Designing a minibinder against a Nonlabens lipoprotein

This site on a Nonlabens lipoprotein posed two chemical problems at once: covering a greasy N-terminal helix, and fitting against loops where nonpolar side chains mix with basic residues and exposed backbone.

The target sequence: MKRFLVLFVLIVVLSCAHRNYTYVQSPSYVLKPGDTLFTFNENAVQGKWLINYPSDKSYVIYKDGYRLNKENNFTKNENQKYVLKMDSIFYFRNSKVYSGKLLFQTYKELKINWGNSETISYYRPKVRVK

The starting binder, 94 residues long: SDELRRRFAHLGRRERRRLRRYYMRRIIRHMRRIVRIARRMKRQLDEVYDQGKENGLKPEEVEEVARKVRRKNLRKVARELRRMLRDADAFDAL

Computed backbone of the complex, before any changes:
């Protein structure tokens, strides 16, 4: 009896612990811990960034060439695209082009000057398990 | 074990059959609990990796949280397994 029960438990555990996490590859292999970038990199900018840390109410998501926020209801469309060129990011809003200059980026912080002395530091959210 | 066999040695055929069914039901209950714990672990791991991908977190941070999730749930599985194996010993002694 015991050998069958141990085998059953092993199969169940391996089925639940092994296969699902392997399909999740982090897009963040571009930056090593401690690295600092002064030129935009598409992979390094991807994901969710909090605008008013530590609050998680205001955030922006960079995904697949789209800049998503509450204003666009986090919806991909042609009006939500952004372009990265060297130290600059460009995006469209209401038929106007807005631009920002990367001051620096680490794995955890994205600091952008949006002109007129408007500089914003963006931070990654922490992982939470409920 | 020999102690469990001694404990059951005086039982008749009808009593042995009834206790075998009782311990079998307990074993099945432990199996169901282990499946439930494993499914919860899978759901929690999916949340951890999905957040890591969505938030752009570094692999080391995501894996540290995932390791803690696995450890916590596997401890629960081990506890249930030990209980199930004790009931299996009783079943085998009957």
């Amino acid at each position: 009896m015991k050998r069958f029960l141990v085998l059953f438990v092993l199969i169940v555990v391996l089925s639940c612990a092994h296969r699902n996490y392997t399909y999740v590859q982090s897009p963040s292999y571009v930056l090593k811990p401690g690295d600092t970038l002064f030129t935009f990199n598409e992979n390094a900018v991807q994901g969710k960034w909090l605008i008013n840390y530590p609050s998680d109410k205001s955030y922006v998501i960079y995904k697949d060439g789209y800049r998503l926020n509450k204003e666009n209801n986090f919806t991909k469309n042609e009006n939500q695209k952004y372009v990265l060129k060297m130290d600059s990011i460009f995006y469209f809003r209401n038929s106007k082009v807005y631009s920002g200059k990367l001051l620096f980026q680490t794995y955890k912080e994205l600091k952008i000057n949006w002109g007129n002395s408007e500089t914003i530091s963006y931070y990654r959210p922490k992982v939470r398990v409920k | 074990s020999d102690e469990l066999r001694r404990r059951f040695a005086h039982l008749g055929r009808r009593e042995r059959r009834r206790l075998r069914r009782y311990y079998m039901r307990r074993i099945i209950r432990h199996m169901r609990r282990i499946v439930r714990i494993a499914r919860r672990m899978k759901r929690q791991l999916d949340e951890v990796y999905d957040q890591g991908k969505e938030n752009g977190l570094k692999p080391e941070e995501v894996e540290e949280v995932a390791r803690k999730v696995r450890r916590k749930n596997l401890r629960k599985v081990a506890r249930e397994l030990r209980r199930m194996l004790r009931d299996a010993d009783a079943f085998d002694a009957l």

The binder laid its second and third helices along the target helix, while their far ends and connecting loop met the target's loops. All structures and binding changes described here were computed from modelled interfaces, and none was measured. Each variant was compared with the current lead, initially the starting design.

Adding R40K to the binder was predicted to make binding no different. Arg40, in the second helix, had no consistent target contact, and the lysine only grazed the target's Lys130. Trading positive residues at the margin seemed to matter little.

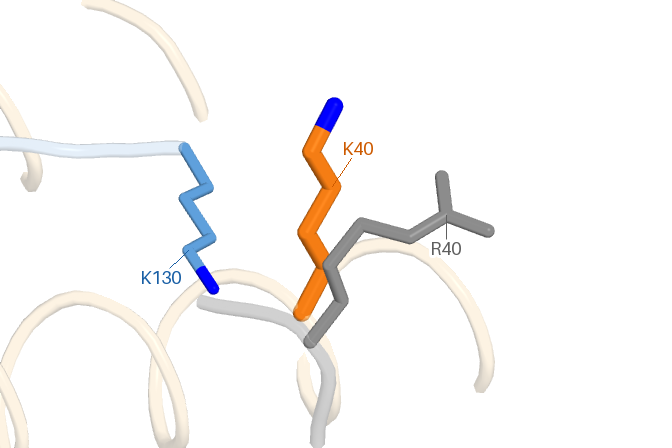
R40K near target Lys130, with the old side chain in gray, the new one in orange and the target in blue. The close-ups each come from a single predicted structure, whose polar contacts are dashed; the description keeps to bonds found in a majority of the models.

The L85A variant was modelled to bind about as tightly as the current lead. Leu85, in the third helix, had rested against target Lys2 and Val6. Alanine kept only Lys2, but binder Ala88 picked up target Met1, perhaps offsetting the loss.

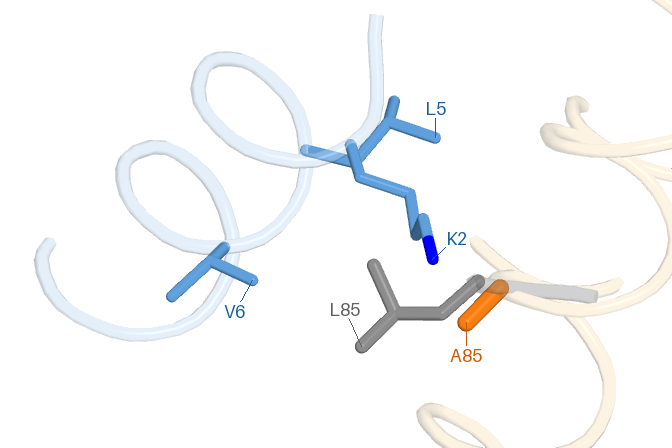
L85A with target Lys2, Leu5 and Val6.

When E63K was introduced, the computed complex was about as tight as before. Glu63, in the third helix, had brushed target Tyr21, and lysine made no lasting contact, so the reversed charge probably had little to act on.

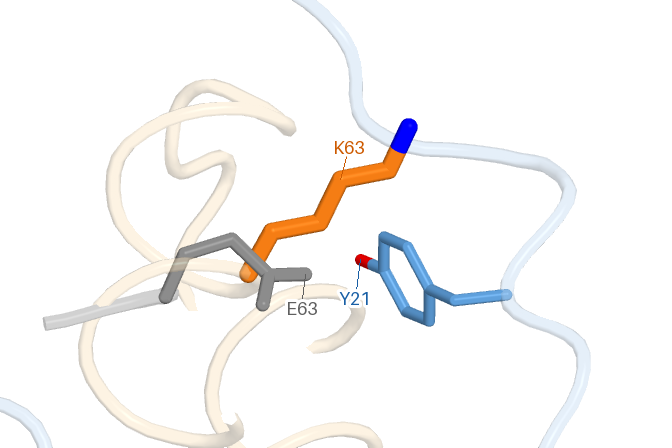
E63K near target Tyr21.

V48I left predicted binding neither stronger nor weaker. Val48, in the second helix, sat against target Val127, and isoleucine reached Val129 as well. The extra methyl group suited this nonpolar patch but brought no clear gain.

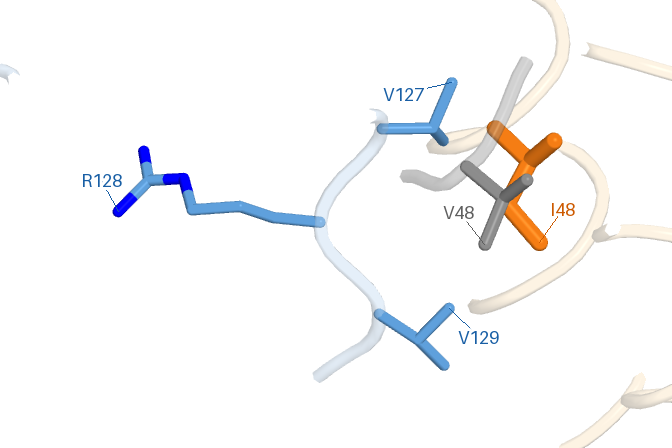
V48I with target Val127, Arg128 and Val129.

Adding I34M was expected to make no real difference to binding. Both side chains lay against target Val9 from the second helix, so either hydrophobic shape apparently served. Elsewhere, binder Tyr49 gained target Tyr23, while binder Leu57 lost target Val127.

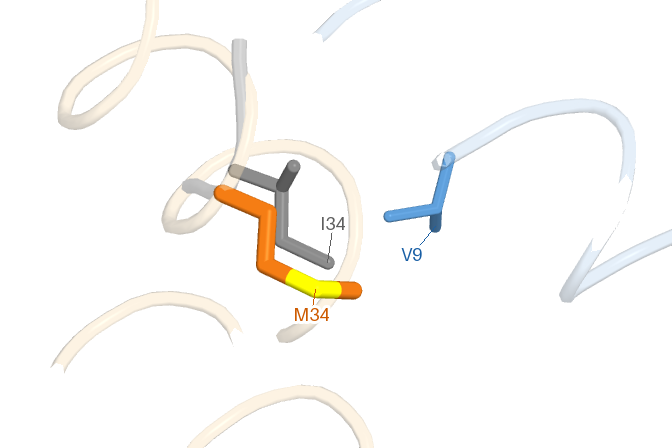
I34M beside target Val9.

The K53L variant matched the current lead in predicted affinity. Lys53, in the second helix, had leaned on target Val24, which leucine only skimmed. The more hydrophobic residue evidently found little surface to bury.

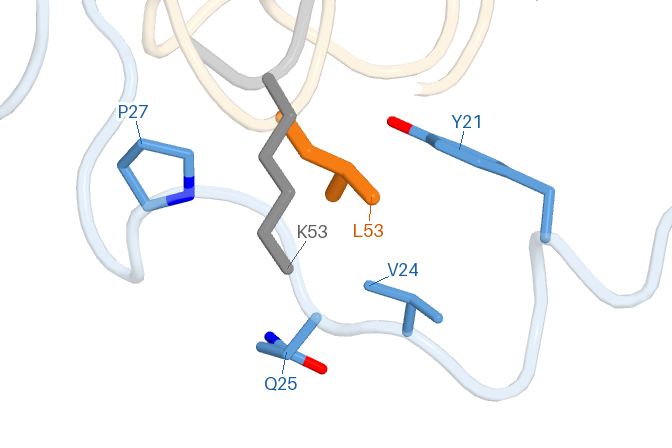
K53L with target Tyr21, Val24, Gln25 and Pro27.

With D92V, the modelled complex was no tighter or looser. Near the end of the third helix, valine turned aspartate's glancing contact with target Met1 into proper packing, and binder Glu61 gained a hydrogen bond to target Tyr107. Valine suited methionine, but covering a chain terminus may be worth little.

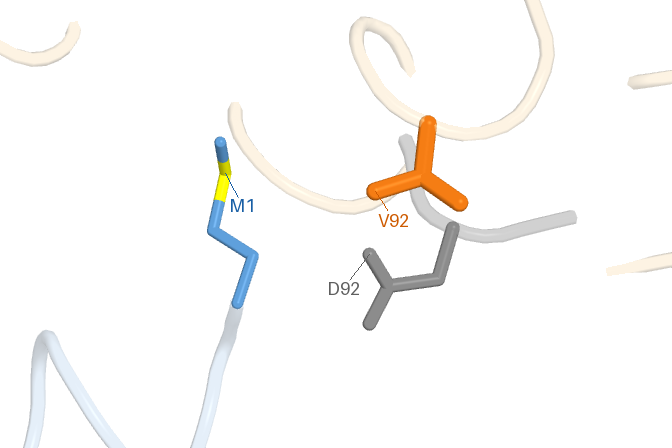
D92V beside target Met1.

The predicted effect of K42R on binding was negligible. Lysine and arginine both lay against target Cys16 from the second helix, presumably using their similar aliphatic stems. Binder Glu61 again bonded to target Tyr107, and binder Leu57 slipped off target Val127.

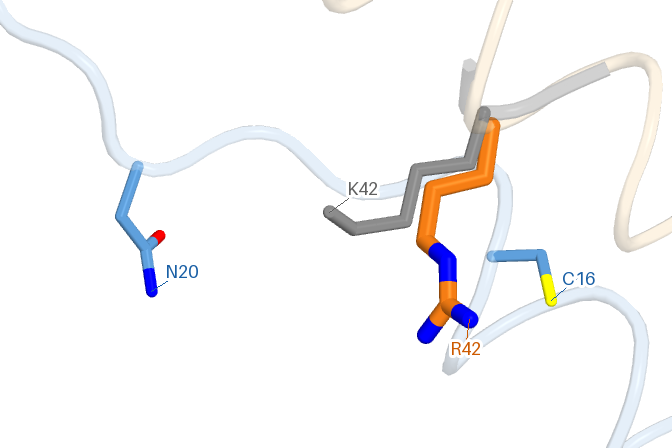
K42R with target Cys16 and Asn20.

Adding D92E left computed binding essentially unchanged. The longer acid brushed target Lys2 as well as Met1 but formed no salt bridge. As with valine, this end of the binder seemed indifferent.

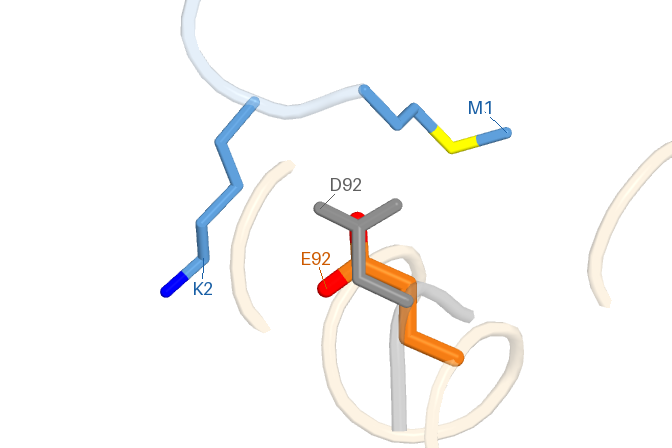
D92E with target Met1 and Lys2.

The E63A variant was predicted to bind about as well as the current lead. Alanine gave up the faint contact with target Tyr21, while the backbone of binder Gly52 gained a hydrogen bond to target Tyr23. Together with E63K, this suggested that the glutamate contributed little.

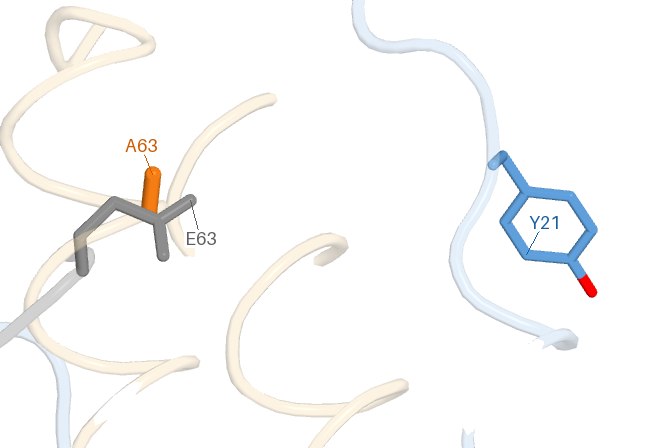
E63A near target Tyr21.

When L81A was introduced, the modelled complex held about as well. Leu81, in the third helix, had covered target Val9. Alanine hardly reached it, and binder Ile34 lost Val9 too. The contacts did not explain why this cost so little.

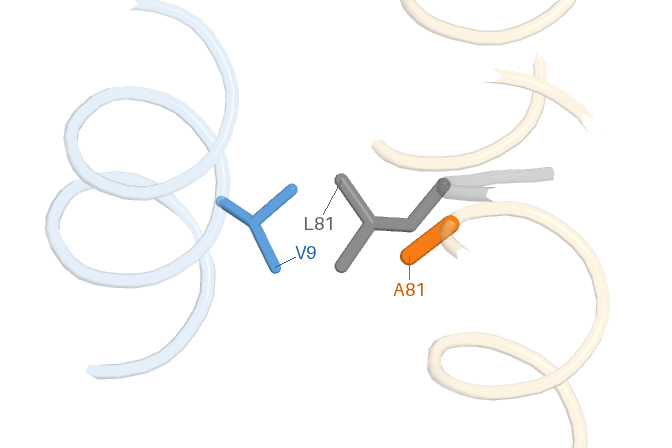
L81A beside target Val9.

E61R had no clear effect on predicted binding. Glu61, early in the third helix, had grazed target Lys108, and arginine grazed Tyr107 instead. Neither seemed close enough for its charge to count.

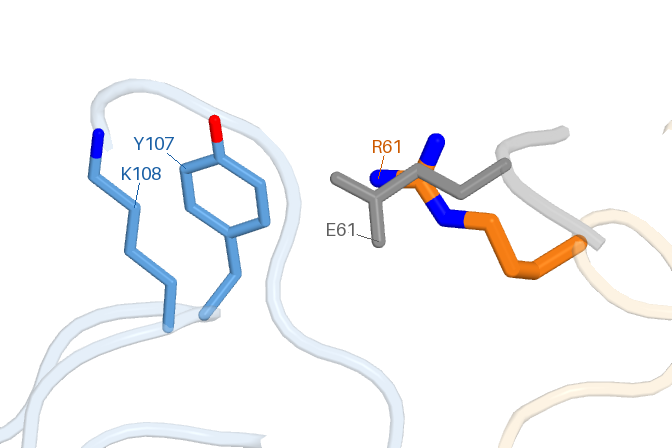
E61R with target Tyr107 and Lys108.

Adding G56E was expected to leave binding much the same. In the binder's loop, glycine had lightly touched target Ser28, Gln46, Gly47 and Arg124, whereas glutamate skimmed Gly47, Lys48, Ile61 and Lys63. Binder Asn55 traded its backbone hydrogen bond to target Arg124 for a bond to Lys48, and binder Leu57 gained target Pro125. Binder Lys58 left target Tyr107 and approached the like-charged Arg124. Gains and losses may have cancelled.

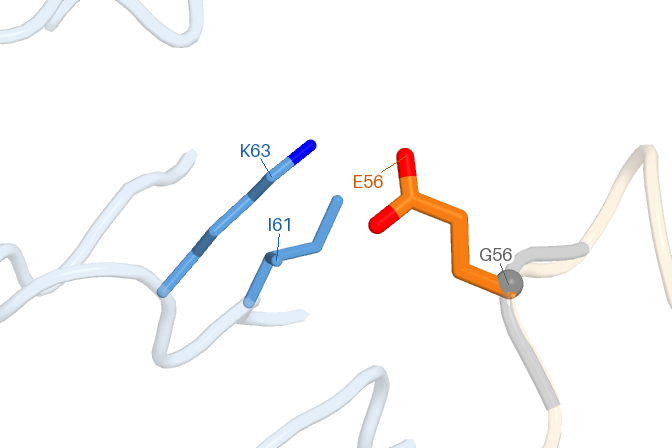
G56E with target Ile61 and Lys63, the old binder superimposed on the new pose.

The F91I variant was computed to bind about as tightly as the current lead. Isoleucine preserved this third-helix contact with target Met1, so an aromatic ring seemed unnecessary. Binder Met24 also reached Met1, while binder Leu57 and Leu85 lost target Val127 and Val6, respectively.

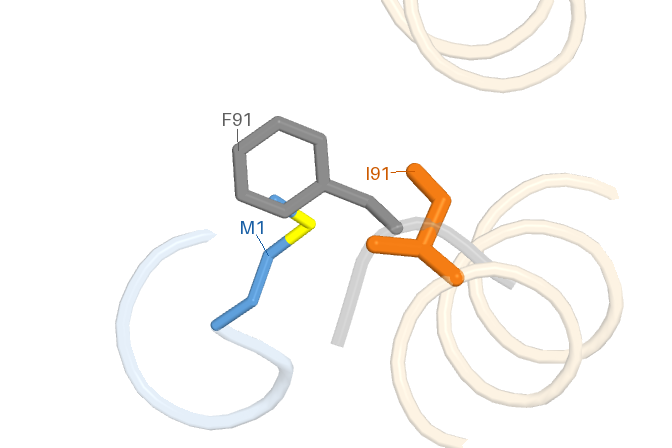
F91I beside target Met1.

With L85Q, the predicted complex was again no different in strength. Glutamine kept only light contact with target Lys2 and Val6, where leucine had fitted closely, so a neutral polar group appeared tolerable. The starting design was still the current lead.

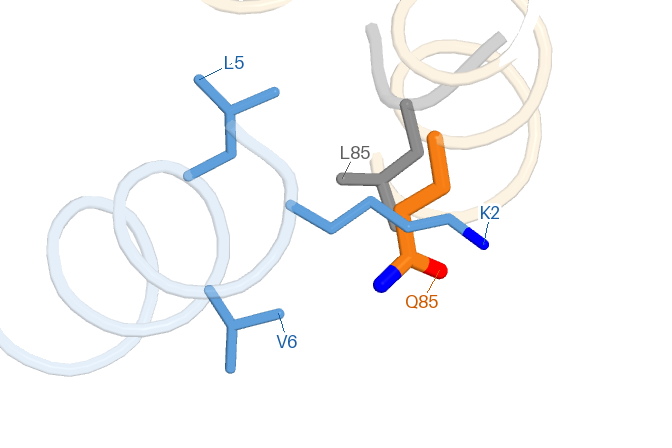
L85Q with target Lys2, Leu5 and Val6.

The predicted effect of K58R was stronger binding. In the binder's loop, lysine had simply rested on target Tyr107. Arginine kept that contact, added Pro33 and hydrogen-bonded to the backbone of target Leu31, although binder Leu57 lost target Val127. Since the charge was unchanged, the gain probably came from the guanidinium group's reach, flat face and hydrogen-bond donors. This variant became the current lead.

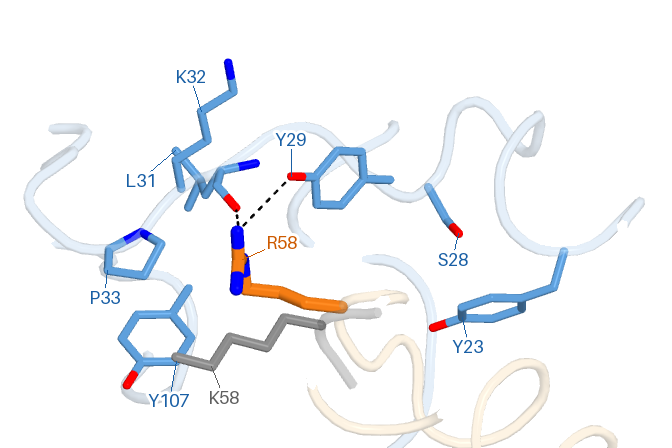
K58R with the surrounding target residues, including Leu31, Pro33 and Tyr107.

Adding L57N to that lead was predicted to make binding much tighter. Leu57 had been lying against target Arg124. Asparagine instead hydrogen-bonded to the backbone of target Pro125 and restored contact with Val127. Proline's backbone can only accept a hydrogen bond, and the short amide could donate one where leucine could not, plausibly anchoring the loop. The mutation was carried forward with K58R.

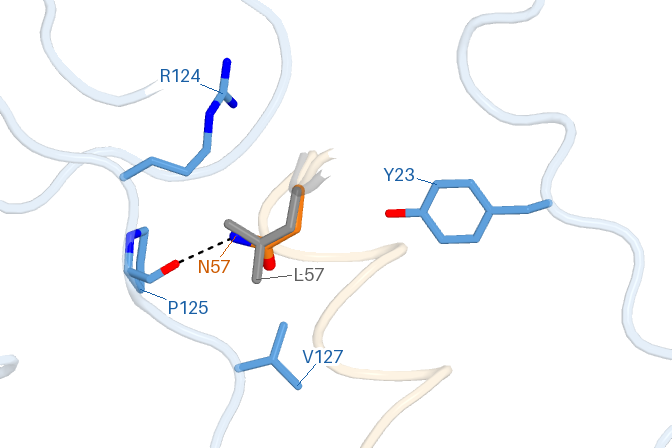
L57N with target Tyr23, Arg124, Pro125 and Val127.

The L85D variant was modelled to bind far less tightly than the current lead. In this background Leu85 touched target Lys2, Leu5 and Val6. Aspartate kept only Lys2, with which it formed a salt bridge, while binder Leu81 lost target Val9 and binder Asp89 lost its packing against Lys2. Alanine and glutamine had been tolerated, albeit in the starting design, so losing leucine was probably not the whole cause. More likely, a short charged side chain, also poor at forming helices, sat badly against the greasy surface. The mutation was dropped.

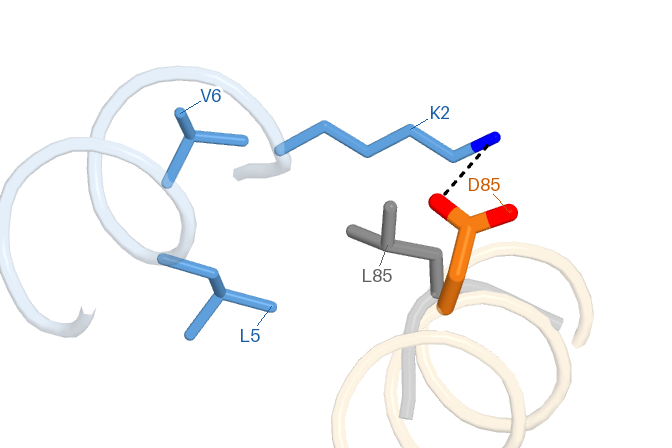
L85D with target Lys2, Leu5 and Val6.

The best design overall carried K58R and L57N. It had a confidently modelled interface and was predicted to bind far better than the start.

Its sequence: SDELRRRFAHLGRRERRRLRRYYMRRIIRHMRRIVRIARRMKRQLDEVYDQGKENGNRPEEVEEVARKVRRKNLRKVARELRRMLRDADAFDAL

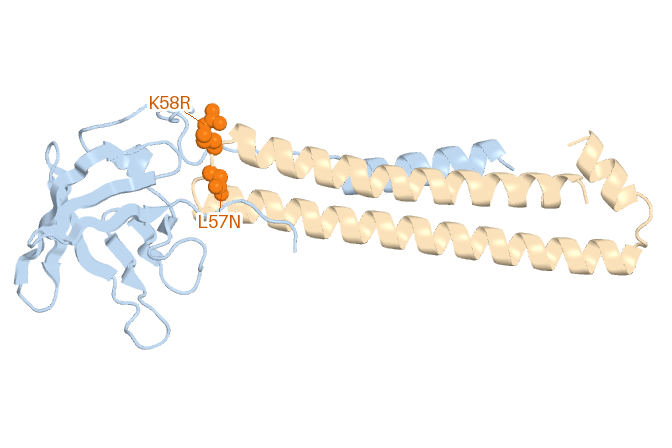
The whole final complex, with the target in pale blue, the binder in pale orange and the side chains changed by L57N and K58R as orange spheres.

The predictions favored a broad nonpolar face along the target helix. Binder Ile27, Met31, Ile34, Val35, Ala38, Met41 and Leu45, together with Leu74, Val77, Leu81, Met84 and Leu85, covered the target from Leu5 to Ala17, while binder Val48, Val65 and Val69 met target Val127 and Val129. Many of these were never varied, and the hydrophobic swaps that were tried gave no predicted gain. Salt bridges from binder Asp46 to target Arg19 and from binder Asp89 to target Lys2 flanked the helical contact.

Above all, the models favored hydrogen-bond donors in the binder's loop that could reach target backbone: a short amide at 57 for Pro125, and arginine at 58 for Leu31, also lying against Pro33 and Tyr107. They offered little reward for changing charges at peripheral binder positions such as 61, 63 and 92. They favored keeping position 85 uncharged, and in particular avoiding aspartate beside the target's hydrophobic helix, even where it could form a salt bridge.